Nanobody substitutions against a bacterial thioredoxin

The target is thioredoxin from Pseudomonadota: MVNNVTDSSFKNEVLESDLPVMVDFWAEWCGPCKMLIPIIDEISKELQDKVKVLKMNIDENPKTPSEYGIRSIPTIMLFKNGEQKDTKIGLQQKNSLLDWINKSI

The starting nanobody is: EVQLVESGGGLVQPGGSLTLSCAASGFTFSISVMAWYRQAPGKKRELVAGIFSDGSTHYMDSVKGRFTISRDNAKNSVYLQMNSLRAEDTAVYYCAAFEDLLDVVIDYWGQGTLVTVSS

A model of the two together, with the target as the first chain:
């Protein structure tokens, strides 16, 4: 299961990570977000030594989504060396996400 | 007008099987992501299974190996084969469709079909 990240832990878990970090922004009311969760779980297991995968509930953690301009969900952001490197908005199938991650890291 | 019409629900004994169907119209079915969700009394609506336009599928853990989602683009229909049914599968089942439009995912929902698993 992919771990949660919060507004208070974001700096330590995402920005200070030695690995690239993929963050899935979601909310309980978001139907399509729920479809993405099992896909992200599979990717996390397959890439556990290469990419750190986290999820953030935007209702419980409003500061970080606002700072990064999140306007819709699901949104997936990739961070590397403390910097936002790329963003995917909407539903993504597993192979599309894997290709995207491999090209970005 | 978008329509998603579920059918196939009913009363079934534990261990039994049902096939749910969802007939879709009013949007471009062949490129849409289709899904089945369910809502049991007193619980939040939860994803059961989803199927992308390329046929790739995903399932909640509790239904893996028992349920199969499939789609027929020629008939604009999505199906859920439910085998080895359990009491905890009792819920209203909803067909859902998701379209991407200008970086926004648009949700469409059916009215639901009741599945009751009871001896």
């Amino acid at each position: 299961m992919v771990n949660n990240v919060t507004d208070s832990s974001f700096k330590n878990e995402v920005l200070e990570s030695d690995l690239p970090v993929m963050v899935d922004f979601w909310a309980e009311w978001c139907g399509p977000c729920k479809m993405l969760i099992p896909i992200i779980d599979e990717i996390s297991k397959e890439l556990q030594d290469k990419v750190k995968v986290l999820k953030m509930n935007i209702d419980e953690n409003p500061k970080t989504p606002s700072e990064y301009g999140i306007r819709s969900i699901p949104t997936i952001m990739l961070f590397k060396n403390g910097e936002q490197k790329d963003t995917k908005i909407g539903l993504q199938q597993k192979n599309s996400l894997l290709d995207w991650i491999n090209k970005s890291i | 007008e978008v329509q998603l019409v579920e059918s196939g629900g009913g009363l079934v004994q534990p261990g039994g099987s049902l096939t749910l169907s969802c007939a879709a119209s009013g949007f471009t079915f062949s490129i849409s992501v289709m899904a089945w969700y369910r809502q049991a009394p007193g619980k939040k609506r939860e994803l059961v299974a989803g199927i992308f336009s390329d046929g790739s599928t995903h399932y909640m853990d509790s239904v893996k190996g028992r349920f199969t989602i499939s789609r027929d683009n020629a008939k604009n229909s999505v199906y859920l084969q439910m085998n080895s049914l359990r009491a905890e599968d009792t819920a209203v089942y909803y067909c859902a469709a998701f379209e991407d439009l200008l970086d926004v995912v648009i949700d469409y929902w059916g009215q639901g079909t009741l599945v009751t698993v009871s001896s």

The site spans the target's helical residues G31, P32, K34, M35, P38 and I39, strand residue I89, and loops carrying S72 and G90 to Q93. Numbering is sequential along each chain and follows no antibody scheme. All structures and binding effects are computed rather than measured, so they may be mistaken.

Problem: After F52Y and H58K in CDR2, is the binder predicted to attach better?

Solution: No, less well, so the start is kept. Binder F52 lies against target M35, I39, Q92 and Q93, and binder H58 also meets I39. The mutant cannot be placed reliably, and the effects of the added hydroxyl and the lysine cannot be separated.

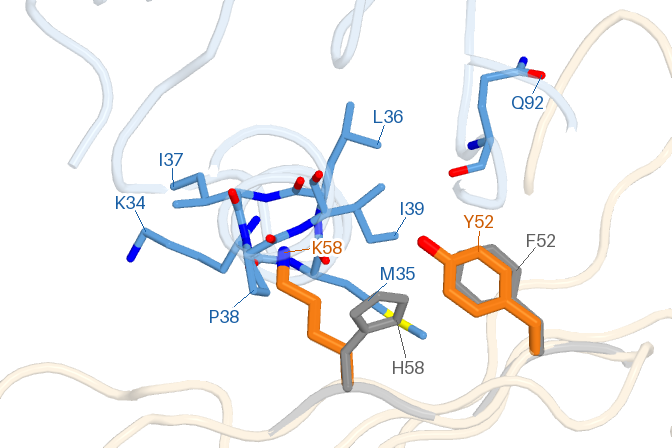
F52Y and H58K are overlaid on the earlier pose near target M35, P38, I39 and Q92, with old side chains gray, new ones orange and target residues blue. In every panel, a dashed line is a polar contact in that particular model; a bond that most other predictions lack is treated as absent in the text.

Problem: Is predicted binding gained or reduced with F52N?

Solution: Reduced. Asparagine is smaller and more polar than phenylalanine, and probably cannot cover the hydrophobic side chains of target M35 and I39 as the ring does. No dependable complex emerges.

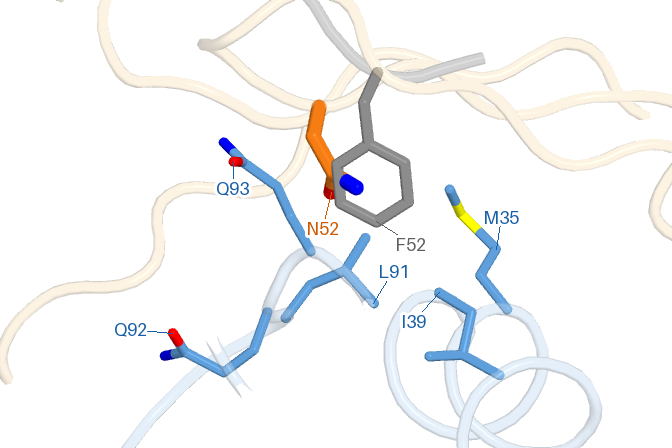
F52N is shown with target M35, I39, L91, Q92 and Q93.

Problem: Does L102G in CDR3 improve modelled binding, or is it a liability?

Solution: It improves it and is carried forward. The leucine has no stable target contact, and the glycine only grazes target I89. Elsewhere, binder R45 gains a backbone hydrogen bond to target K34, while binder D103 loses its contact with target I89. Trading an idle side chain for flexibility may let the loop settle better.

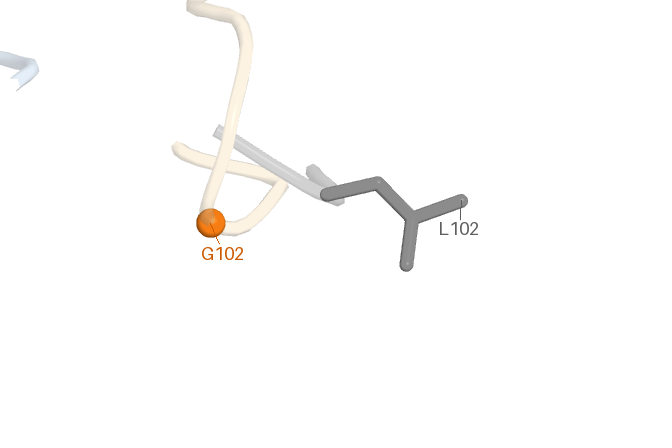
L102G is shown with no target residue near enough to draw.

Problem: Is binding expected to be better after F98V in CDR3, or not?

Solution: Not better, but far worse. Binder F98 rests against target G31, P32, M35 and L91, a largely nonpolar patch. The mutant has no trustworthy pose; valine is probably too short to span this surface.

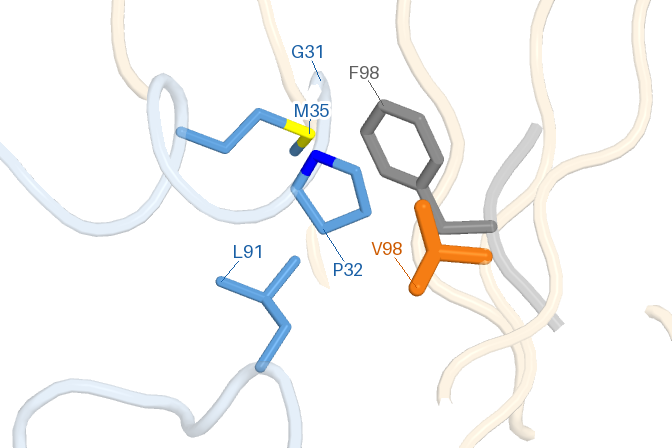
F98V is shown with target G31, P32, M35 and L91.

Problem: Does I51P in CDR2 weaken or strengthen the predicted grip?

Solution: It weakens it greatly. Binder I51 only brushes target M35, so lost contact hardly explains the result. Proline restricts the backbone and lacks an amide hydrogen, which may distort the segment carrying binder F52, though no reliable model confirms this.

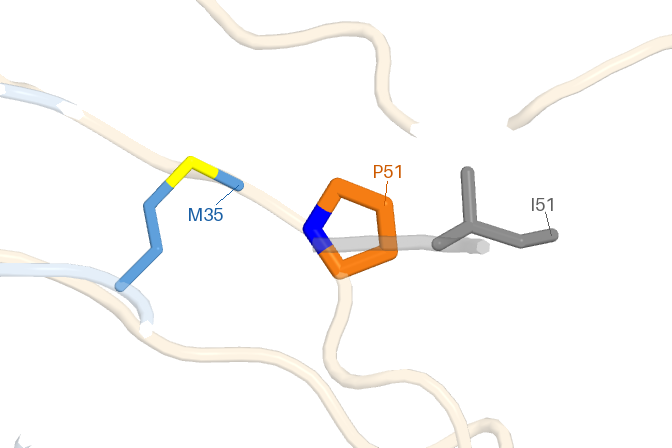
I51P is shown beside target M35.

Problem: With F98E, is the binder expected to attach better than the best design so far?

Solution: No, far less well, and its placement becomes uncertain. A carboxylate replaces the ring that meets target P32, M35 and L91, and burying a charge there is probably costly.

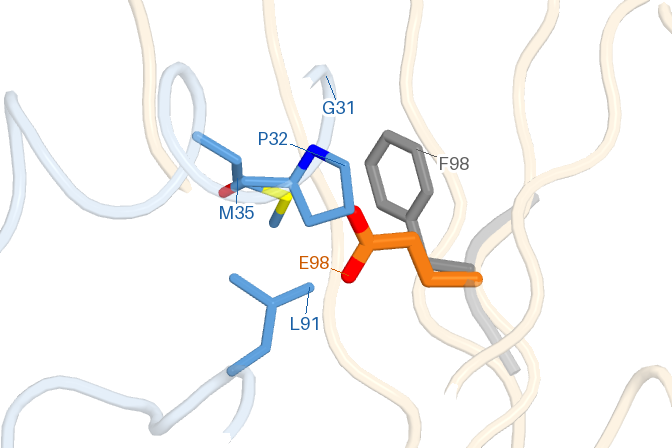
F98E is overlaid on the earlier pose beside target G31, P32, M35 and L91.

Problem: Is computed binding gained or reduced with F98L?

Solution: Greatly reduced, again without a credible pose. Leucine is hydrophobic too, so the patch around target P32 and M35 seems to require the size or flat face of phenylalanine as well.

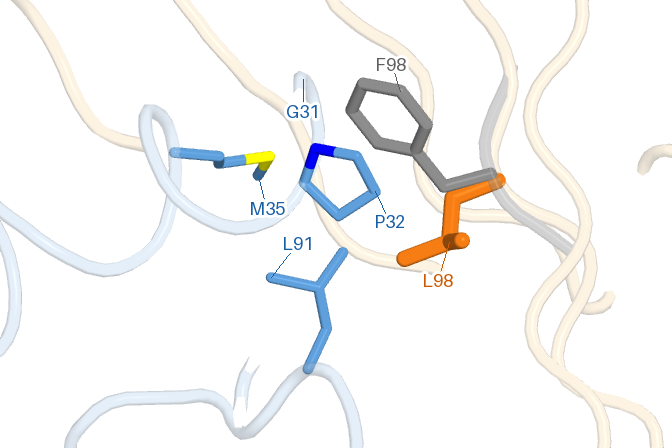
F98L is overlaid on the earlier pose beside target G31, P32, M35 and L91.

Problem: Do D103T and D107E in CDR3 improve predicted binding, or are they a liability?

Solution: They improve it, and both are kept. Binder T103 retains the backbone hydrogen bond to target S72. Binder E107 stays against target P32 and adds a hydrogen bond to the backbone of target G31. Glutamate's longer reach may help, as may removing the charge at 103, but neither substitution is tested alone.

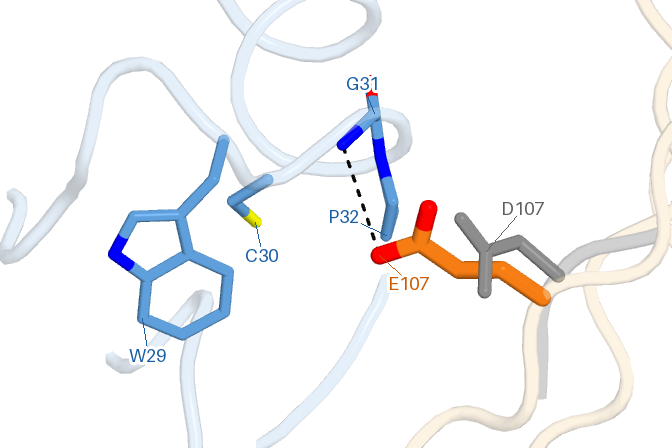
D107E is shown with target W29, C30, G31 and P32.

Problem: Is modelled binding better after D54N in CDR2, or not?

Solution: Not better; it is about the same, and D54 stays. Both side chains hydrogen-bond to target Q93, whose neutral amide does not need a charged partner.

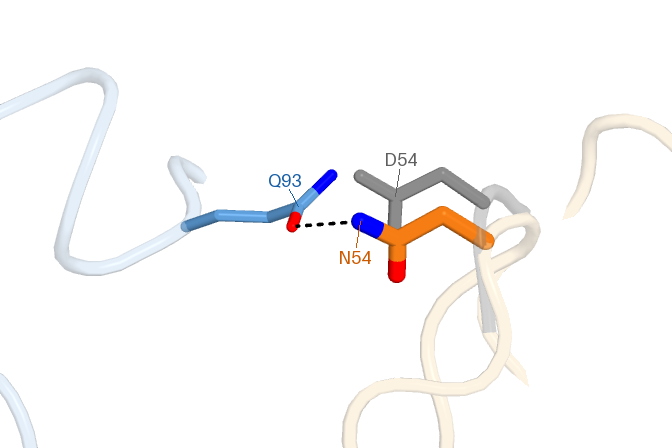
D54N is shown beside target Q93.

Problem: Does M34R in CDR1 weaken or strengthen the expected grip?

Solution: Neither, and it is not kept. Both the old and new residues make only marginal contact with target M35. Binder D100 gains a hydrogen bond to the backbone of target L91, without evident benefit.

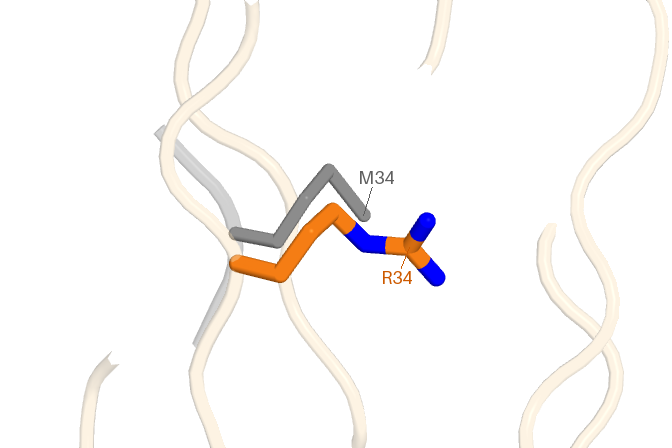
M34R is shown with no target residue within drawing range.

Problem: After G50Q and I51L in CDR2, is the binder predicted to attach better?

Solution: No, far less well. Both original residues only skim target M35, and the mutant cannot be positioned with confidence. Either substitution might disturb the support for binder F52, but the contacts do not settle the cause.

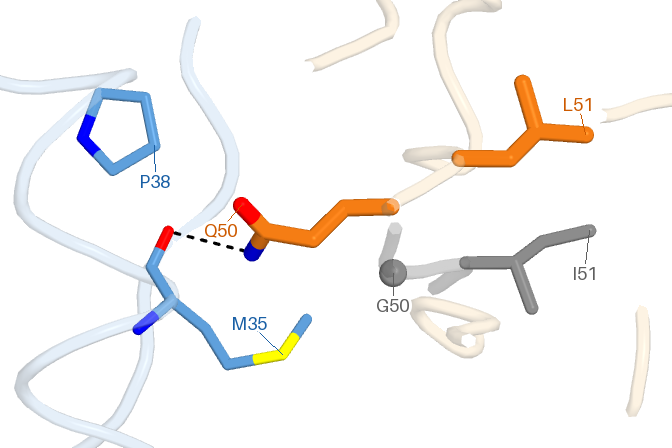
G50Q and I51L are shown with target M35 and P38.

Problem: Is predicted binding gained or reduced with D54K?

Solution: Neither, so D54 remains. Lysine loses the hydrogen bond to target Q93, while binder S56 comes to rest against that residue. Tolerance of a reversed charge suggests that position 54 contributes little.

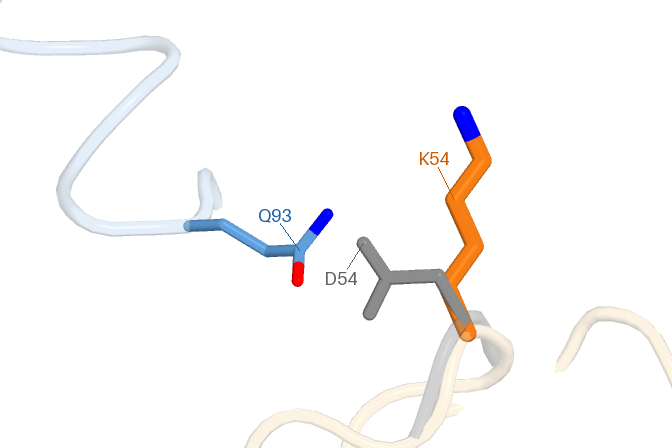
D54K is shown beside target Q93.

Problem: Do F52M and D54T improve computed binding, or are they a liability?

Solution: They are a severe liability, leaving no reliable pose. The pair removes the ring that covers target M35, I39 and L91 to Q93, along with the aspartate bonded to Q93. Earlier mutants make the ring the likelier cause, although threonine may contribute.

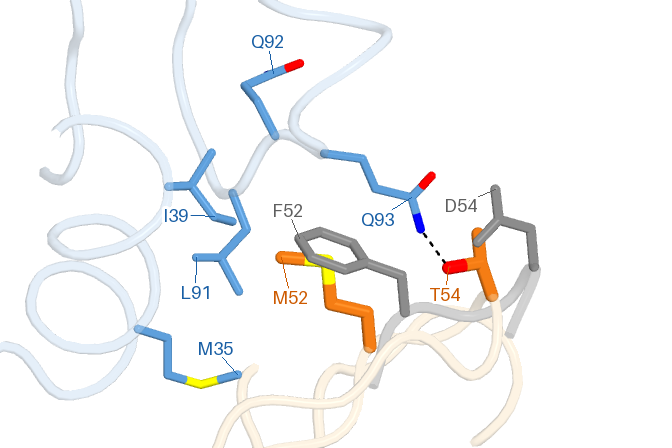
F52M and D54T are shown with target M35, I39, L91, Q92 and Q93.

Problem: Is binding predicted to be better after G50Y in CDR2 and D100N in CDR3, or not?

Solution: Not better; it is essentially unchanged, and neither is kept. Where the old residues make only glancing contact, binder Y50 meets target M35 and hydrogen-bonds to its backbone, and binder N100 meets target G90 and bonds to the backbone of L91. However, binder V33 loses target M35, and binder Y37 loses its contact and hydrogen bond with target G31. Gains and losses may cancel.

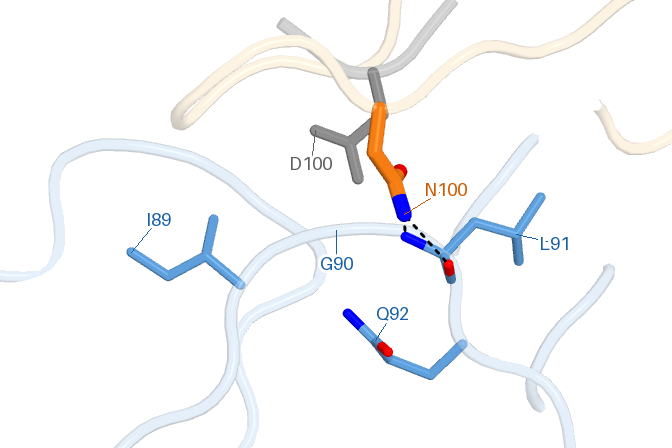
D100N is shown with target I89, G90, L91 and Q92.

Problem: Do F52D and S56Y in CDR2 weaken or strengthen the modelled grip?

Solution: They weaken it greatly, and no convincing complex forms in the prediction. Aspartate probably suits target M35, I39 and L91 poorly compared with the ring. Binder S56 only grazes target Q93, and the separate effect of tyrosine there is unknown.

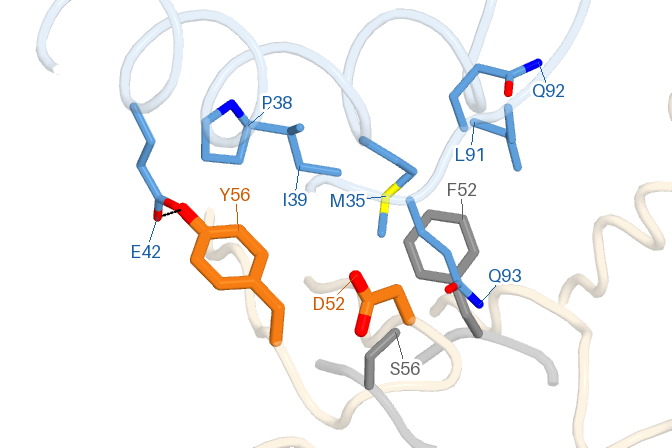
F52D and S56Y are shown with target residues including M35, I39, L91 and Q93.

Problem: After V33A in CDR1, is the binder expected to attach better?

Solution: Yes, and this mutant becomes the best design so far. Alanine keeps valine's contact with target M35 but gives up L91. Binder L47 and H58 gain contacts with target K34 and P38, respectively, and binder D100 bonds to the backbone of target L91, while binder D54 loses its bond to target Q93. The smaller side chain may let neighboring residues seat more closely.

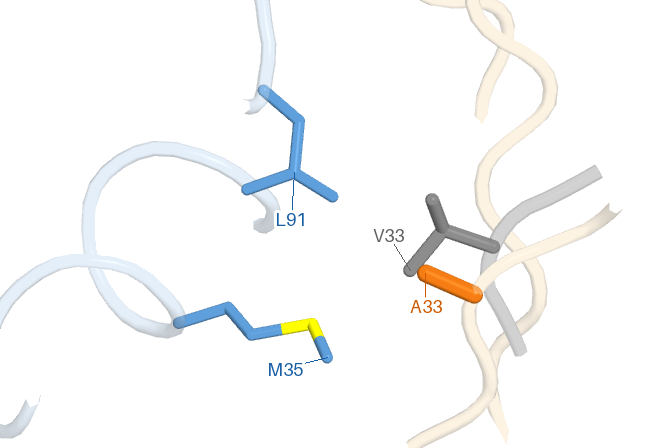
V33A is shown with target M35 and L91.

Problem: Is predicted binding gained or reduced with D54N, now that binder A33 is present?

Solution: Neither, and it is not kept. The aspartate now hardly reaches target Q93, and asparagine restores the hydrogen bond. That bond seems worth little, perhaps because water serves as well.

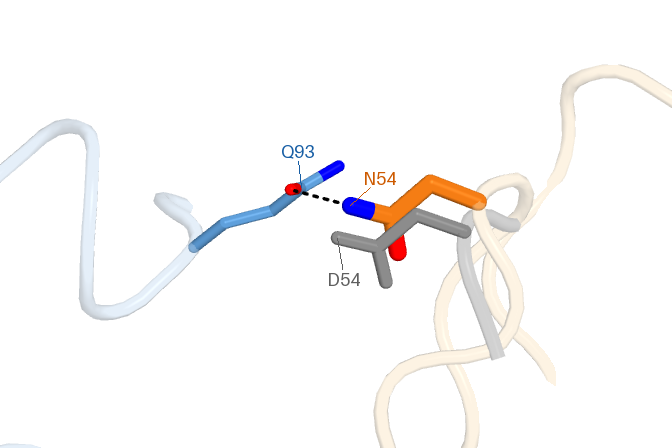
D54N is shown next to target Q93.

Problem: Does F52M alone improve modelled binding, or is it a liability?

Solution: It is a liability. Methionine keeps contact with target Q93 but loses M35, I39, L91 and Q92, and binder L47 loses target P38. A flexible hydrophobic chain apparently cannot replace the broad ring.

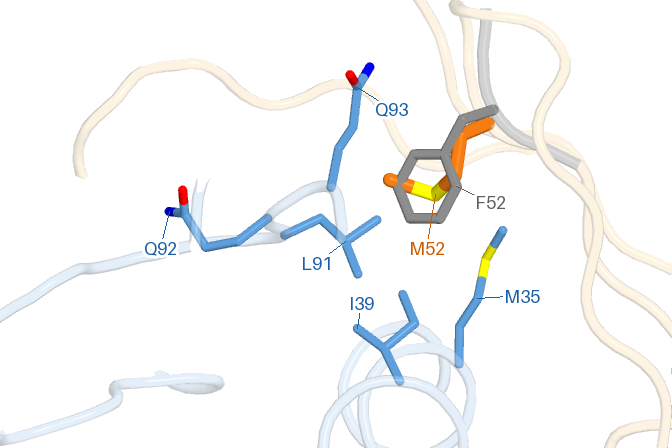
F52M is shown with target M35, I39, L91, Q92 and Q93.

The best design overall carries V33A, L102G, D103T and D107E. It is predicted to bind far better than the start, with moderate confidence in its modelled interface.

Its sequence is: EVQLVESGGGLVQPGGSLTLSCAASGFTFSISAMAWYRQAPGKKRELVAGIFSDGSTHYMDSVKGRFTISRDNAKNSVYLQMNSLRAEDTAVYYCAAFEDLGTVVIEYWGQGTLVTVSS

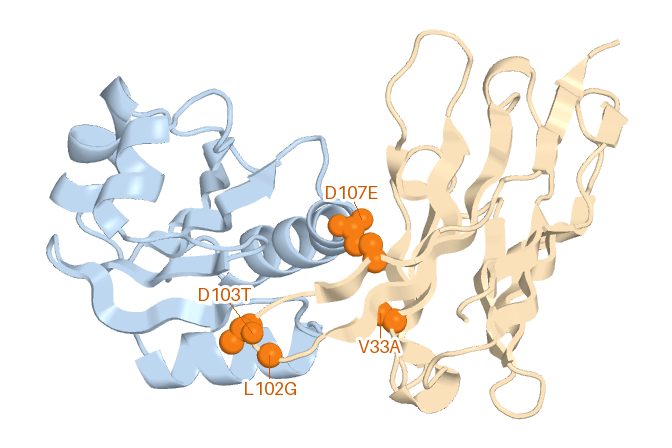
The final complex shows the target in pale blue and the binder in pale orange, with the side chains changed by V33A, L102G, D103T and D107E as orange spheres.

The predictions favor a binder that covers the hydrophobic surface around target M35 and L91 with phenylalanines at 52 and 98, the first reaching target I39 and the second target P32. Every mutant that replaces either ring fares worse, even with a hydrophobic replacement. Binder Y37, L47, H58 and V105 extend the contact area, while Y37, R45, D100 and T103 make hydrogen bonds involving backbone atoms, and H58 bonds to target E42.

Around this core, the predictions favor small binder residues, alanine at 33 and glycine at 102, and the pairing of T103 with E107, although the final model no longer shows E107 bonded to target G31. Binder positions 34 and 54 tolerate the single substitutions tried, without benefit. The predictions argue against proline at 51, against Q50 combined with L51, and against assuming that an added hydrogen bond means tighter binding.